Student: How does a nanobody grip a site where exposed aromatic rings lie beside polar side chains and strand backbone? The target is a cyclophilin TM1367-like domain-containing protein from an unclassified Desulfotomaculum.

Target: MKIIIESGASSWQATINQTPTGQLIFEALPFKCTANRWGKEIYFIIPVAADLEPGSTNVVSKGDLGYWPTGNAFCIFFGATPISEGNKIVAASAVNIFGSIAGDLESLDQVADGDEIYVKKA

Starting nanobody: QVQLQESGGGLVQPGGSLRLSCAASGSILSDSILGWYRQAPGKQREPVAISLGEGKPNYAEPVKGRFTISRDNAQNKVYLQMNSLKPEDTAVYYCWLLDLDPQGESWGQGTQVTVSS

The predicted pose of the binder on its target:
């Protein structure tokens, strides 16, 4: 399932996988939210509730889209968070990996606290 | 484990304001994640505000621009200022704290907010 993530003049394509969380998020699109930063993570609360799934993890990879059930948050991981160790990217607690973002991950660094973010079906 | 206790709920007219307070039994660490959640009758508990350390808080869209989370580390308190209240804001409001090392989650027992004309 393909989606577009937009902020300002920039856009990124992403793919949502076929997990239960991925299906719930895709069906709830579009989102207009205010993004926040946590190191090299962008996150925002969404109107989707989902429980942790088999395969949830707190150690993620660059480009992962994670859903954080604790905060009902859509998370975009593109580098180290404040609690990451060595070359691992560590989320605050376990997340459901529901997709991946494509393209130039370094350009995500231009998204700042308080920037508007749009997520829609491609 | 930190214990949390909310106060400041009550009955208010639409358009009114309330300030919720959450007292913590121990120190709130600077890197702790803080939040306010709400649960309306028959609905799942949902976050309304989340604060991760030094950045701006993140707010759920229905409350953005109306609610403000803040902390007072000297008094070990967390606040939720709620302005321009609507009937749809009627819920039990819970304070929440997540410590990251060692990881520990704490919830308050809740305070009722009722917005009714």
């Amino acid at each position: 399932m393909k989606i577009i993530i937009e902020s300002g003049a920039s856009s990124w394509q992403a793919t949502i996988n076929q997990t239960p969380t991925g299906q719930l998020i895709f069906e709830a699109l579009p989102f207009k939210c205010t993004a926040n930063r946590w190191g090299k993570e962008i996150y925002f609360i969404i109107p989707v509730a989902a429980d942790l799934e088999p395969g949830s993890t707190n150690v993620v990879s660059k480009g992962d889209l994670g859903y954080w059930p604790t905060g009902n948050a859509f998370c975009i991981f593109f580098g180290a968070t404040p609690i990451s160790e060595g070359n691992k990217i560590v989320a605050a607690s376990a997340v459901n990996i529901f997709g991946s973002i494509a393209g130039d991950l370094e350009s995500l660094d231009q998204v700042a606290d308080g920037d508007e973010i749009y997520v829609k079906k491609a | 484990q930190v214990q949390l206790q909310e106060s400041g709920g009550g009955l208010v007219q639409p358009g009114g304001s309330l300030r919720l307070s959450c007292a913590a039994s121990g120190s709130i660490l600077s890197d702790s994640i803080l939040g306010w959640y709400r649960q309306a009758p028959g609905k799942q508990r949902e976050p309304v505000a989340i604060s991760l350390g030094e950045g701006k808080p993140n707010y759920a869209e229905p409350v953005k621009g109306r609610f403000t989370i803040s902390r007072d580390n000297a008094q070990n308190k967390v606040y939720l200022q709620m302005n321009s209240l609507k009937p749809e804001d009627t819920a039990v409001y819970y304070c929440w704290l997540l410590d990251l090392d060692p990881q520990g989650e704490s919830w308050g027992q809740g305070t009722q907010v009722t917005v009714s004309s």

Tutor: It has to cover the greasy surfaces while giving buried polar groups hydrogen-bond partners. All the complexes here are models, and every binding outcome is a prediction drawn from them. Numbering runs sequentially along each chain, without an antibody scheme.

Initially, the binder's Ile33, Ile50, Leu52, Trp96 and Leu100 cover a patch formed by the target's Trp38, Tyr43, Ile45 and Trp68. Binder Asn58 hydrogen-bonds to the target's strands nearby. Mutations are always in the binder, and each design is built from and compared with the incumbent, the best so far.

Student: I'm thinking about Ile50 to Leu, Leu52 to Val and Leu100 to Gln. Worth it?

Tutor: Probably not; predicted binding falls sharply, and no reliable complex emerges. In CDR2, Ile50 rests on target Ile45, Trp68 and Gly71, and Leu52 on Trp38 and Tyr43. CDR3's Leu100 meets target Trp38 and Ala92. Reshaping two hydrophobic contacts and making another polar could each be costly.

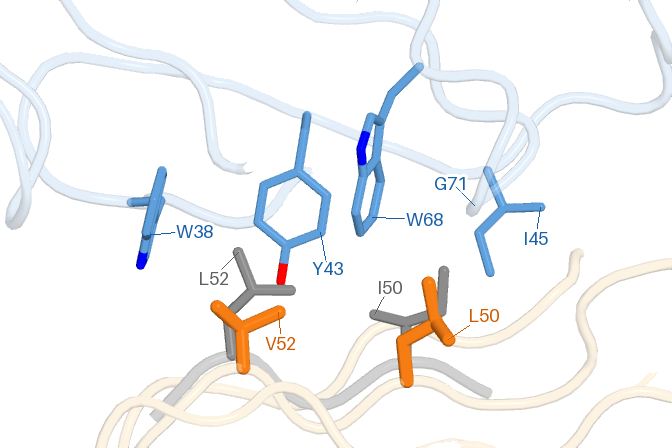
Ile50 to Leu and Leu52 to Val, overlaid on the earlier pose, with old side chains gray, new ones orange and target Trp38, Tyr43, Ile45 and Trp68 blue. These views use one predicted model apiece and draw its polar contacts as dashes; the description keeps to bonds found in a majority of the models.

Student: I need something at least as good as the incumbent. Does Lys56 to Ser clear that bar?

Tutor: Yes, it roughly matches it in predicted binding, though the incumbent stays. Serine gives up lysine's packing against target Asp113, but this CDR2 residue still hydrogen-bonds to Asn36 and Asp113 through its backbone. The long, charged side chain seems dispensable.

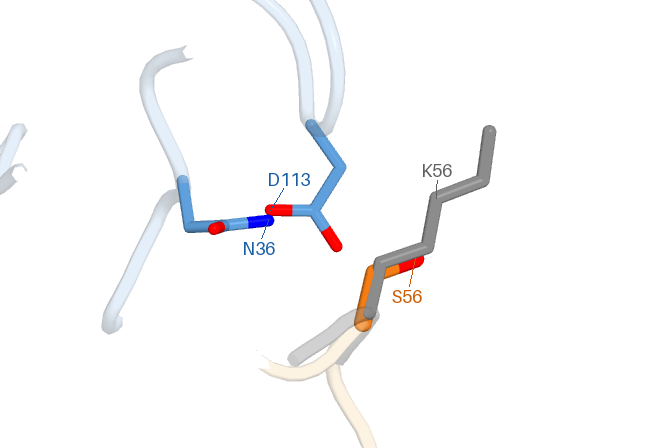
Lys56 to Ser beside target Asn36 and Asp113.

Student: Should I expect Leu52 to Ile to boost binding?

Tutor: Yes, a boost is predicted, and this becomes the incumbent. Both residues lie against target Trp38 and Tyr43, so the contacts alone don't explain it. Isoleucine branches closer to the backbone, which may fit those rings better.

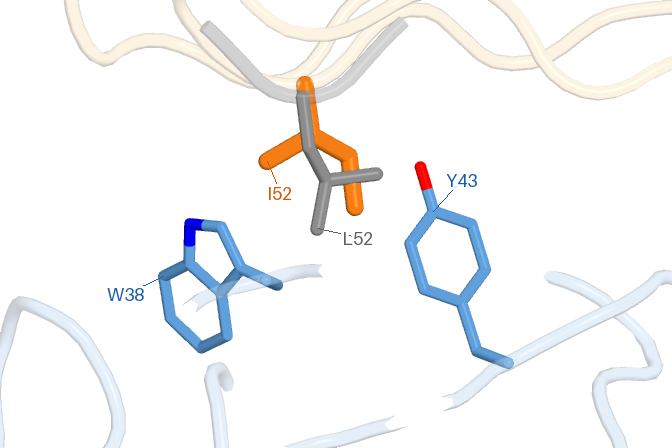
Leu52 to Ile against target Trp38 and Tyr43.

Student: True or false: with Gly55 to His, Tyr59 to Trp and Glu105 to Gln, the nanobody no longer binds as well as the incumbent.

Tutor: True; it is predicted to bind far less well, with no dependable pose. The original residues only graze target Asp113, Ile45 and Thr70, respectively, so lost contacts explain little. Histidine might strain the CDR2 turn, but its effect isn't isolated.

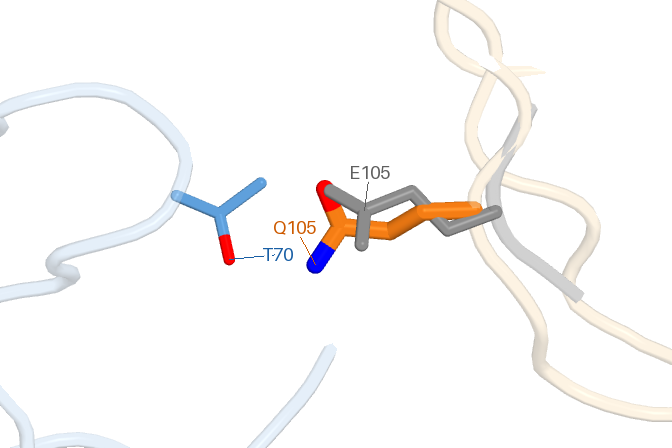
Glu105 to Gln near target Thr70, overlaid on the earlier pose.

Student: Would Tyr59 to Met with Gln103 to Tyr count as affinity maturation?

Tutor: No, predicted affinity erodes badly, and the binder's placement becomes uncertain. Tyr59 only brushes target Ile45, while CDR3's Gln103 hydrogen-bonds to the backbone of target Ala92. A bulky ring may be unable to replace that amide, though methionine could also contribute.

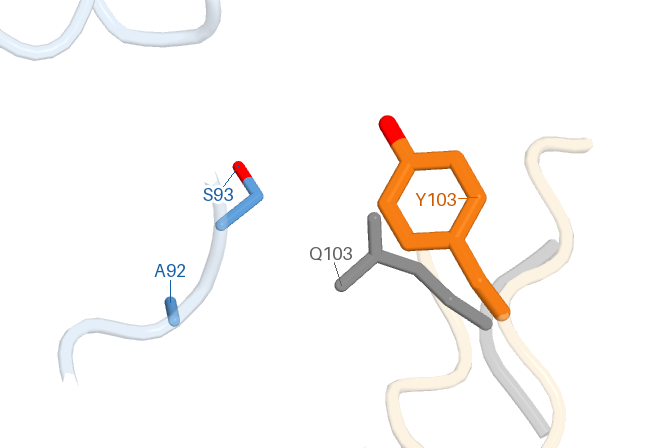
Gln103 to Tyr near target Ala92 and Ser93.

Student: Does Ile52 to Pro with Lys56 to Arg enhance binding?

Tutor: No, it greatly reduces modelled binding and leaves no trustworthy pose. Proline removes a backbone NH and could distort the segment facing target Trp38 and Tyr43. Arginine keeps the positive charge near target Asp113, making proline the likelier culprit.

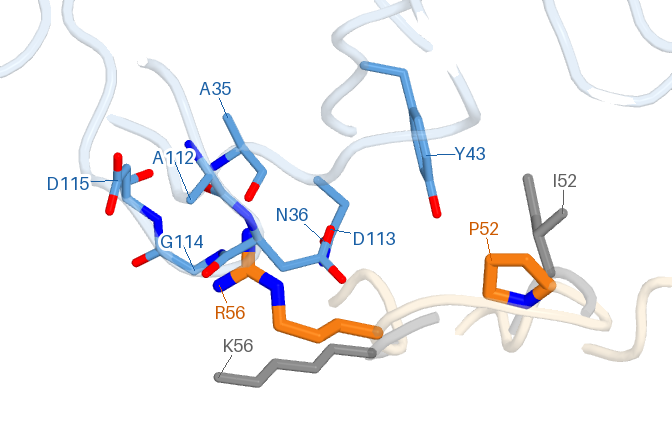
Ile52 to Pro and Lys56 to Arg, overlaid on the earlier pose near target Asn36, Tyr43 and Asp113.

Student: Is it worth trying Ile52 to Val, Lys56 to Arg and Asn58 to His?

Tutor: Probably not; binding is predicted to plunge, with no convincing complex. CDR2's Asn58 hydrogen-bonds to target Asn36 and the backbone of Thr34 and Ile45, while nestling against Tyr43 and Phe44. Histidine may not reproduce that amide's geometry, although the other mutations cloud the cause.

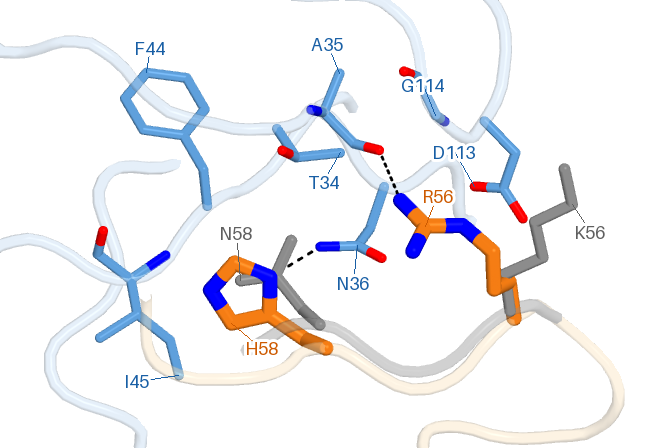
Asn58 to His and Lys56 to Arg near target Thr34, Asn36, Ile45 and Asp113.

Student: Do Ile50 to Phe, Pro57 to Ala and Glu105 to Asp at least equal the incumbent?

Tutor: No, the prediction falls far short, without a settled binding mode. Ile50 sits against target Ile45 and Gly71, where a phenyl ring may lack room. Pro57 and Glu105 hardly reach the target, though losing proline could loosen CDR2.

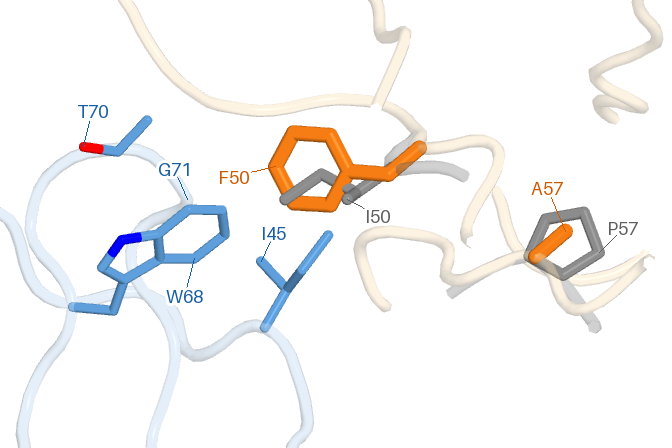
Ile50 to Phe and Pro57 to Ala, overlaid on the earlier pose with target Ile45, Trp68, Thr70 and Gly71.

Student: Should I expect a boost from Gly55 to Pro with Trp96 to Phe?

Tutor: No, expect about the same predicted binding; the incumbent stays. Proline skims target Arg37 and Asp113. In CDR3, phenylalanine keeps tryptophan's contact with target Thr70 but loses Trp68. Binder Lys56 also loses its bond to target Asp113, and binder Glu61 its contact with Cys33. Apparently neither glycine nor tryptophan is essential here.

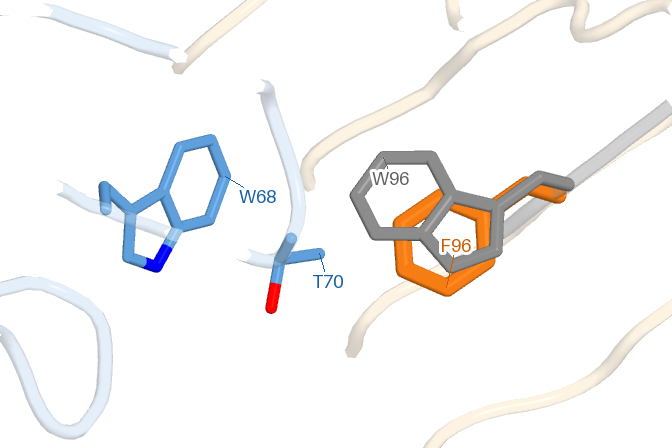
Trp96 to Phe beside target Trp68 and Thr70.

Student: True or false: Ile52 to Val with Leu100 to Met leaves binding weaker than the incumbent's.

Tutor: True, much weaker in the prediction, and no pose is secure. Both original residues press on target Trp38. Valine is shorter and methionine more flexible, so together they may loosen the hold on that ring.

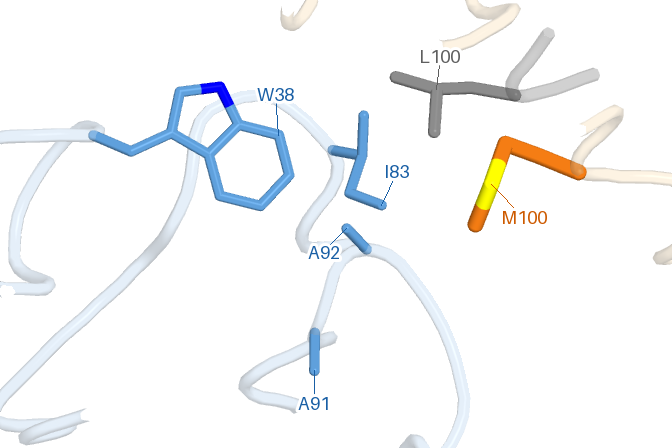
Leu100 to Met near target Trp38, Ile83 and Ala92.

Student: Would Ile52 to Asn with Asn58 to Leu mature affinity?

Tutor: No, computed affinity drops steeply, with no credible placement. The chemistry looks reversed: a polar amide replaces the hydrocarbon facing target Trp38 and Tyr43, while leucine's side chain cannot hydrogen-bond to Thr34, Asn36 or Ile45. Either mismatch might suffice.

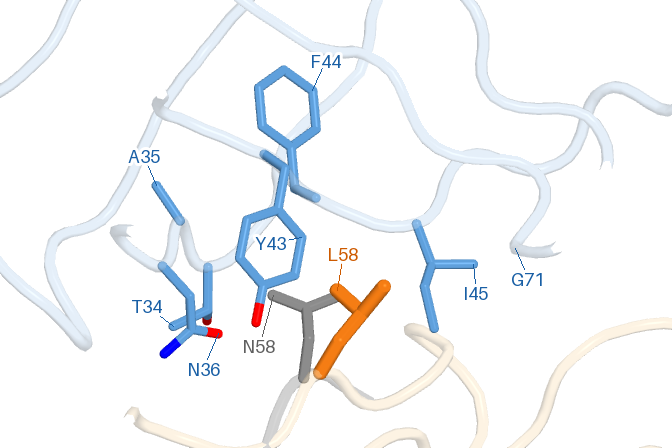
Asn58 to Leu, overlaid on the earlier pose near target Thr34, Asn36, Tyr43 and Ile45.

Student: Do Ile33 to Val, Ile52 to Val and Tyr59 to Leu enhance binding?

Tutor: No, predicted binding is far lower and the pose unresolved. CDR1's Ile33 leans on target Trp68, and Ile52 on Trp38 and Tyr43, so trimming both could leave gaps over the aromatic patch. Leu59's share is unknown.

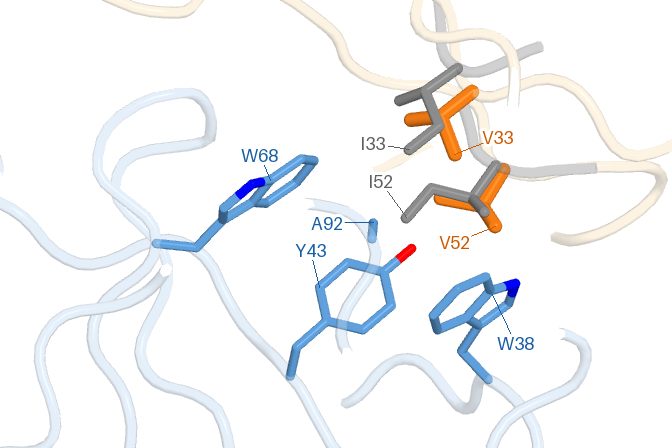
Ile33 to Val and Ile52 to Val near target Trp38, Tyr43 and Trp68.

Student: I'm considering Lys56 to Ser, Tyr59 to Trp and Trp96 to Met. Worth it?

Tutor: Probably, yes. A gain in binding is predicted, and all three pass into the new incumbent. Ser56 keeps the backbone bond to target Asn36 but loses Asp113, and Trp59, like tyrosine, just grazes Ile45. Met96 leaves target Trp68 and only brushes Thr70, while binder Ile50 picks up Trp68. Removing bulk may let CDR2 settle closer, but no single mutation can take the credit.

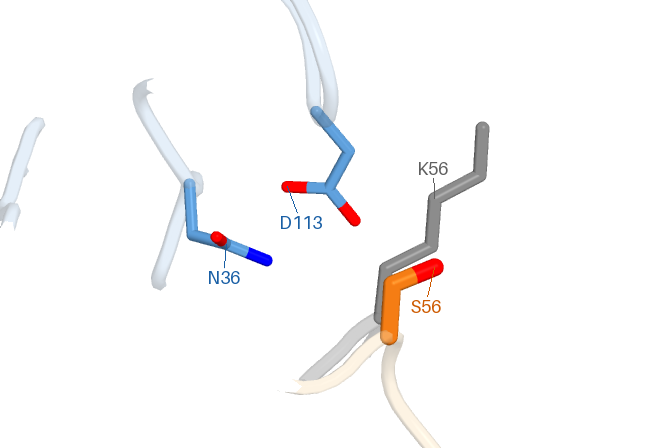
Lys56 to Ser near target Asn36 and Asp113.

Student: Does Leu98 to Ser with Glu105 to Gln meet the incumbent's standard?

Tutor: Yes, it is predicted to surpass it, and both CDR3 mutations carry forward. Leu98 skimmed target Trp68 and Ser93, whereas serine makes no lasting contact. Gln105 remains marginal at target Thr70. Binder Ile52 now reaches Trp68 too, so the benefit may be indirect. With Trp59 and Gln105 both accepted, His55 looks more suspect in the earlier design combining them.

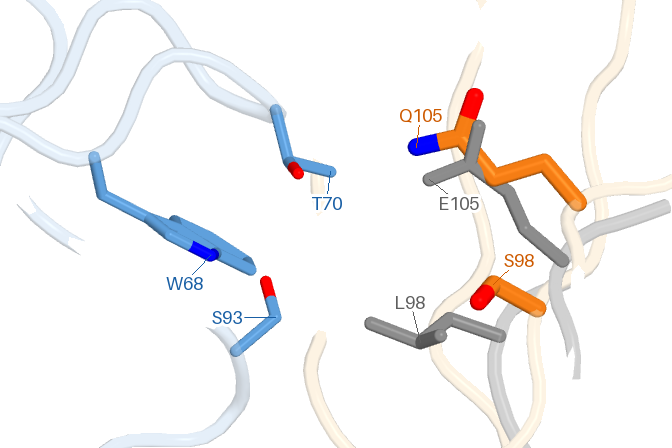
Leu98 to Ser and Glu105 to Gln near target Trp68, Thr70 and Ser93.

Student: Should Ile50 to Arg, Ser51 to Thr and Ser56 to Phe boost binding?

Tutor: No, expect a severe decline; the model finds no firm pose. Ile50 is now surrounded by target Ile45, Trp68, Thr70 and Gly71, probably a poor place for a long, charged side chain. Ser51 scarcely meets target Tyr43, and Phe56 adds bulk near Asn36; their effects can't be separated out.

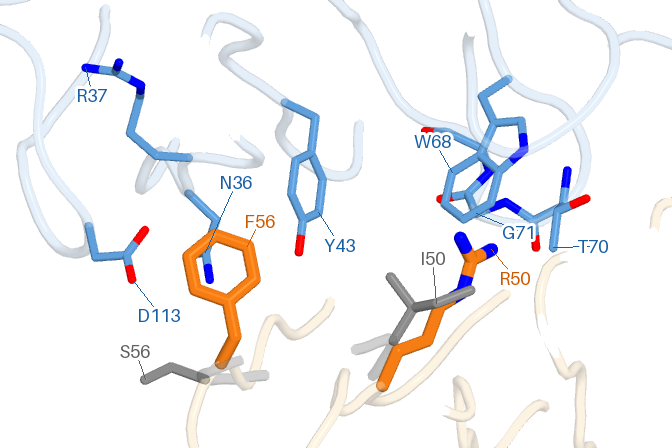
Ile50 to Arg and Ser56 to Phe, overlaid on the earlier pose near target Asn36, Trp68, Thr70 and Asp113.

Student: True or false: with Ile50 to Asn and Asn58 to Thr, binding falls below the incumbent's.

Tutor: True, far below by prediction, with no well-defined complex. Asn50 would put a polar group against target Ile45 and Trp68. Threonine can hydrogen-bond, but may be too short to bridge target Thr34, Asn36 and Ile45.

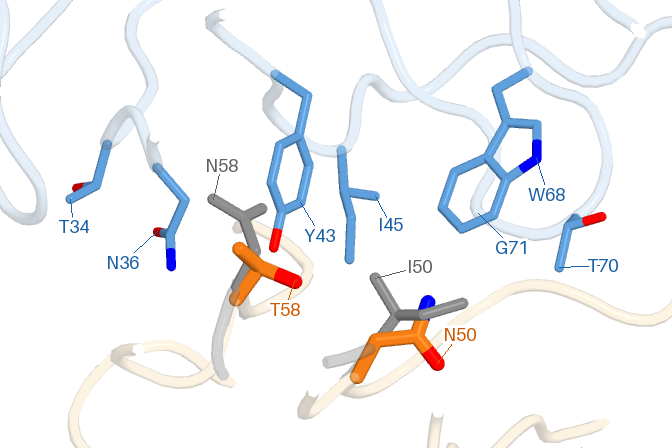
Ile50 to Asn and Asn58 to Thr, overlaid on the earlier pose near target Thr34, Asn36, Ile45 and Trp68.

Student: Would Ile33 to Val with Asn58 to Gln be affinity-maturing?

Tutor: No, predicted affinity erodes heavily. Val33 still touches target Trp68, and Gln58 keeps the bonds to the backbone of Thr34 and Ile45 but loses the one to Asn36. Binder Glu61 leaves target Cys33, while binder Ser56, Leu100 and Gln105 gain contacts with target Asp113, Ile83 and Thr70, respectively. The longer amide may fit poorly, though valine could share the blame.

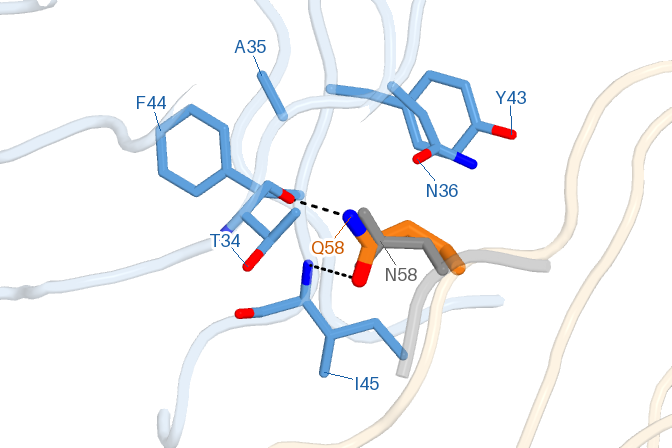
Asn58 to Gln among target Thr34, Asn36, Tyr43 and Ile45.

Student: Does Ile52 to Val alone enhance binding?

Tutor: No, it reduces predicted binding. Valine keeps target Trp38 and Trp68 but loses Tyr43, suggesting that isoleucine's extra carbon is needed to span all three rings. This decline is milder than in the earlier Val52 designs, so their accompanying mutations probably mattered too.

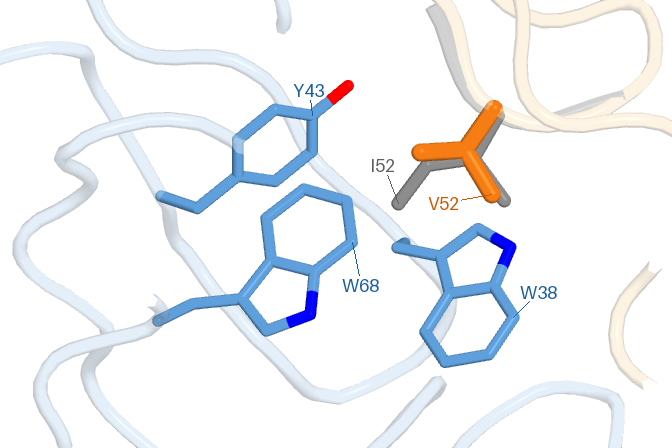
Ile52 to Val beside target Trp38, Tyr43 and Trp68.

Student: What about Ile33 to Tyr? Worth it?

Tutor: Probably not; binding is predicted to fall a long way. Tyrosine keeps target Trp68, adds Thr70 and Ala92, and hydrogen-bonds to Ser93, so the contacts don't account for the loss. Perhaps accommodating the ring disturbs the surrounding fit.

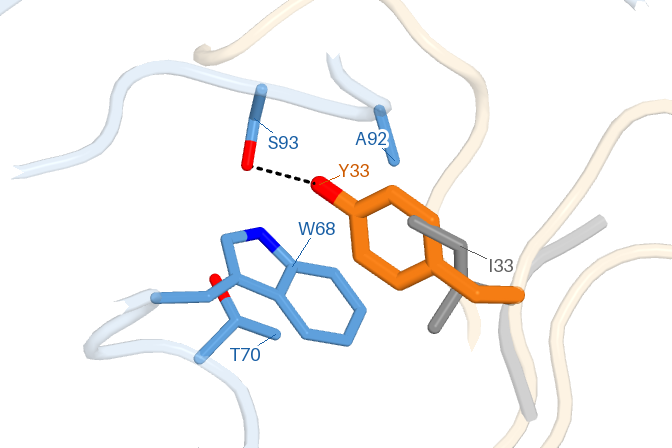
Ile33 to Tyr near target Trp68, Thr70, Ala92 and Ser93.

Student: Which design comes out best overall?

Tutor: The one carrying Leu52 to Ile, Lys56 to Ser, Tyr59 to Trp, Trp96 to Met, Leu98 to Ser and Glu105 to Gln. It is predicted to bind far better than the start, with a confidently modelled interface.

Its sequence: QVQLQESGGGLVQPGGSLRLSCAASGSILSDSILGWYRQAPGKQREPVAISIGEGSPNWAEPVKGRFTISRDNAQNKVYLQMNSLKPEDTAVYYCMLSDLDPQGQSWGQGTQVTVSS

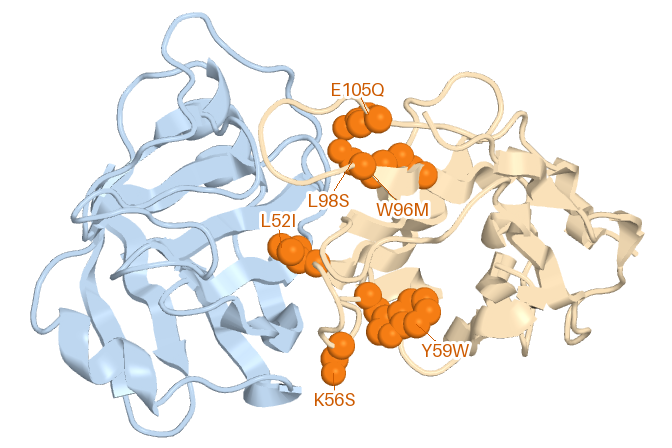
The final complex, with the target pale blue, the binder pale orange and side chains that differ from the start as orange spheres.

Student: So what does this target want from a binder?

Tutor: The predictions favor medium-sized, branched hydrocarbons over its hydrophobic patch: binder Ile33 on target Trp68, Ile50 on Ile45 and Trp68, Ile52 across Trp38, Tyr43 and Trp68, and Leu100 on Trp38. Beside them, they favor the short amide of binder Asn58, bonding to target Thr34, Asn36 and Ile45. The evidence is most direct at 52 and 33, since 50, 58 and 100 change only in combinations.

The binder's framework contributes too, though it is never varied: Tyr37 and Lys64 hydrogen-bond to target Thr70 and Thr34, Pro47 rests on Ile45, Gly71 and Asn72, and Glu61 on Lys32 and Cys33.

Binder position 56 bonds through its backbone, so serine suffices, and the best design has smaller residues at 96 and 98 and a neutral one at 105. The predictions argue against shortening Ile52, placing tyrosine at 33 and, more tentatively, replacing Asn58 or putting polar or bulky groups into the hydrophobic center.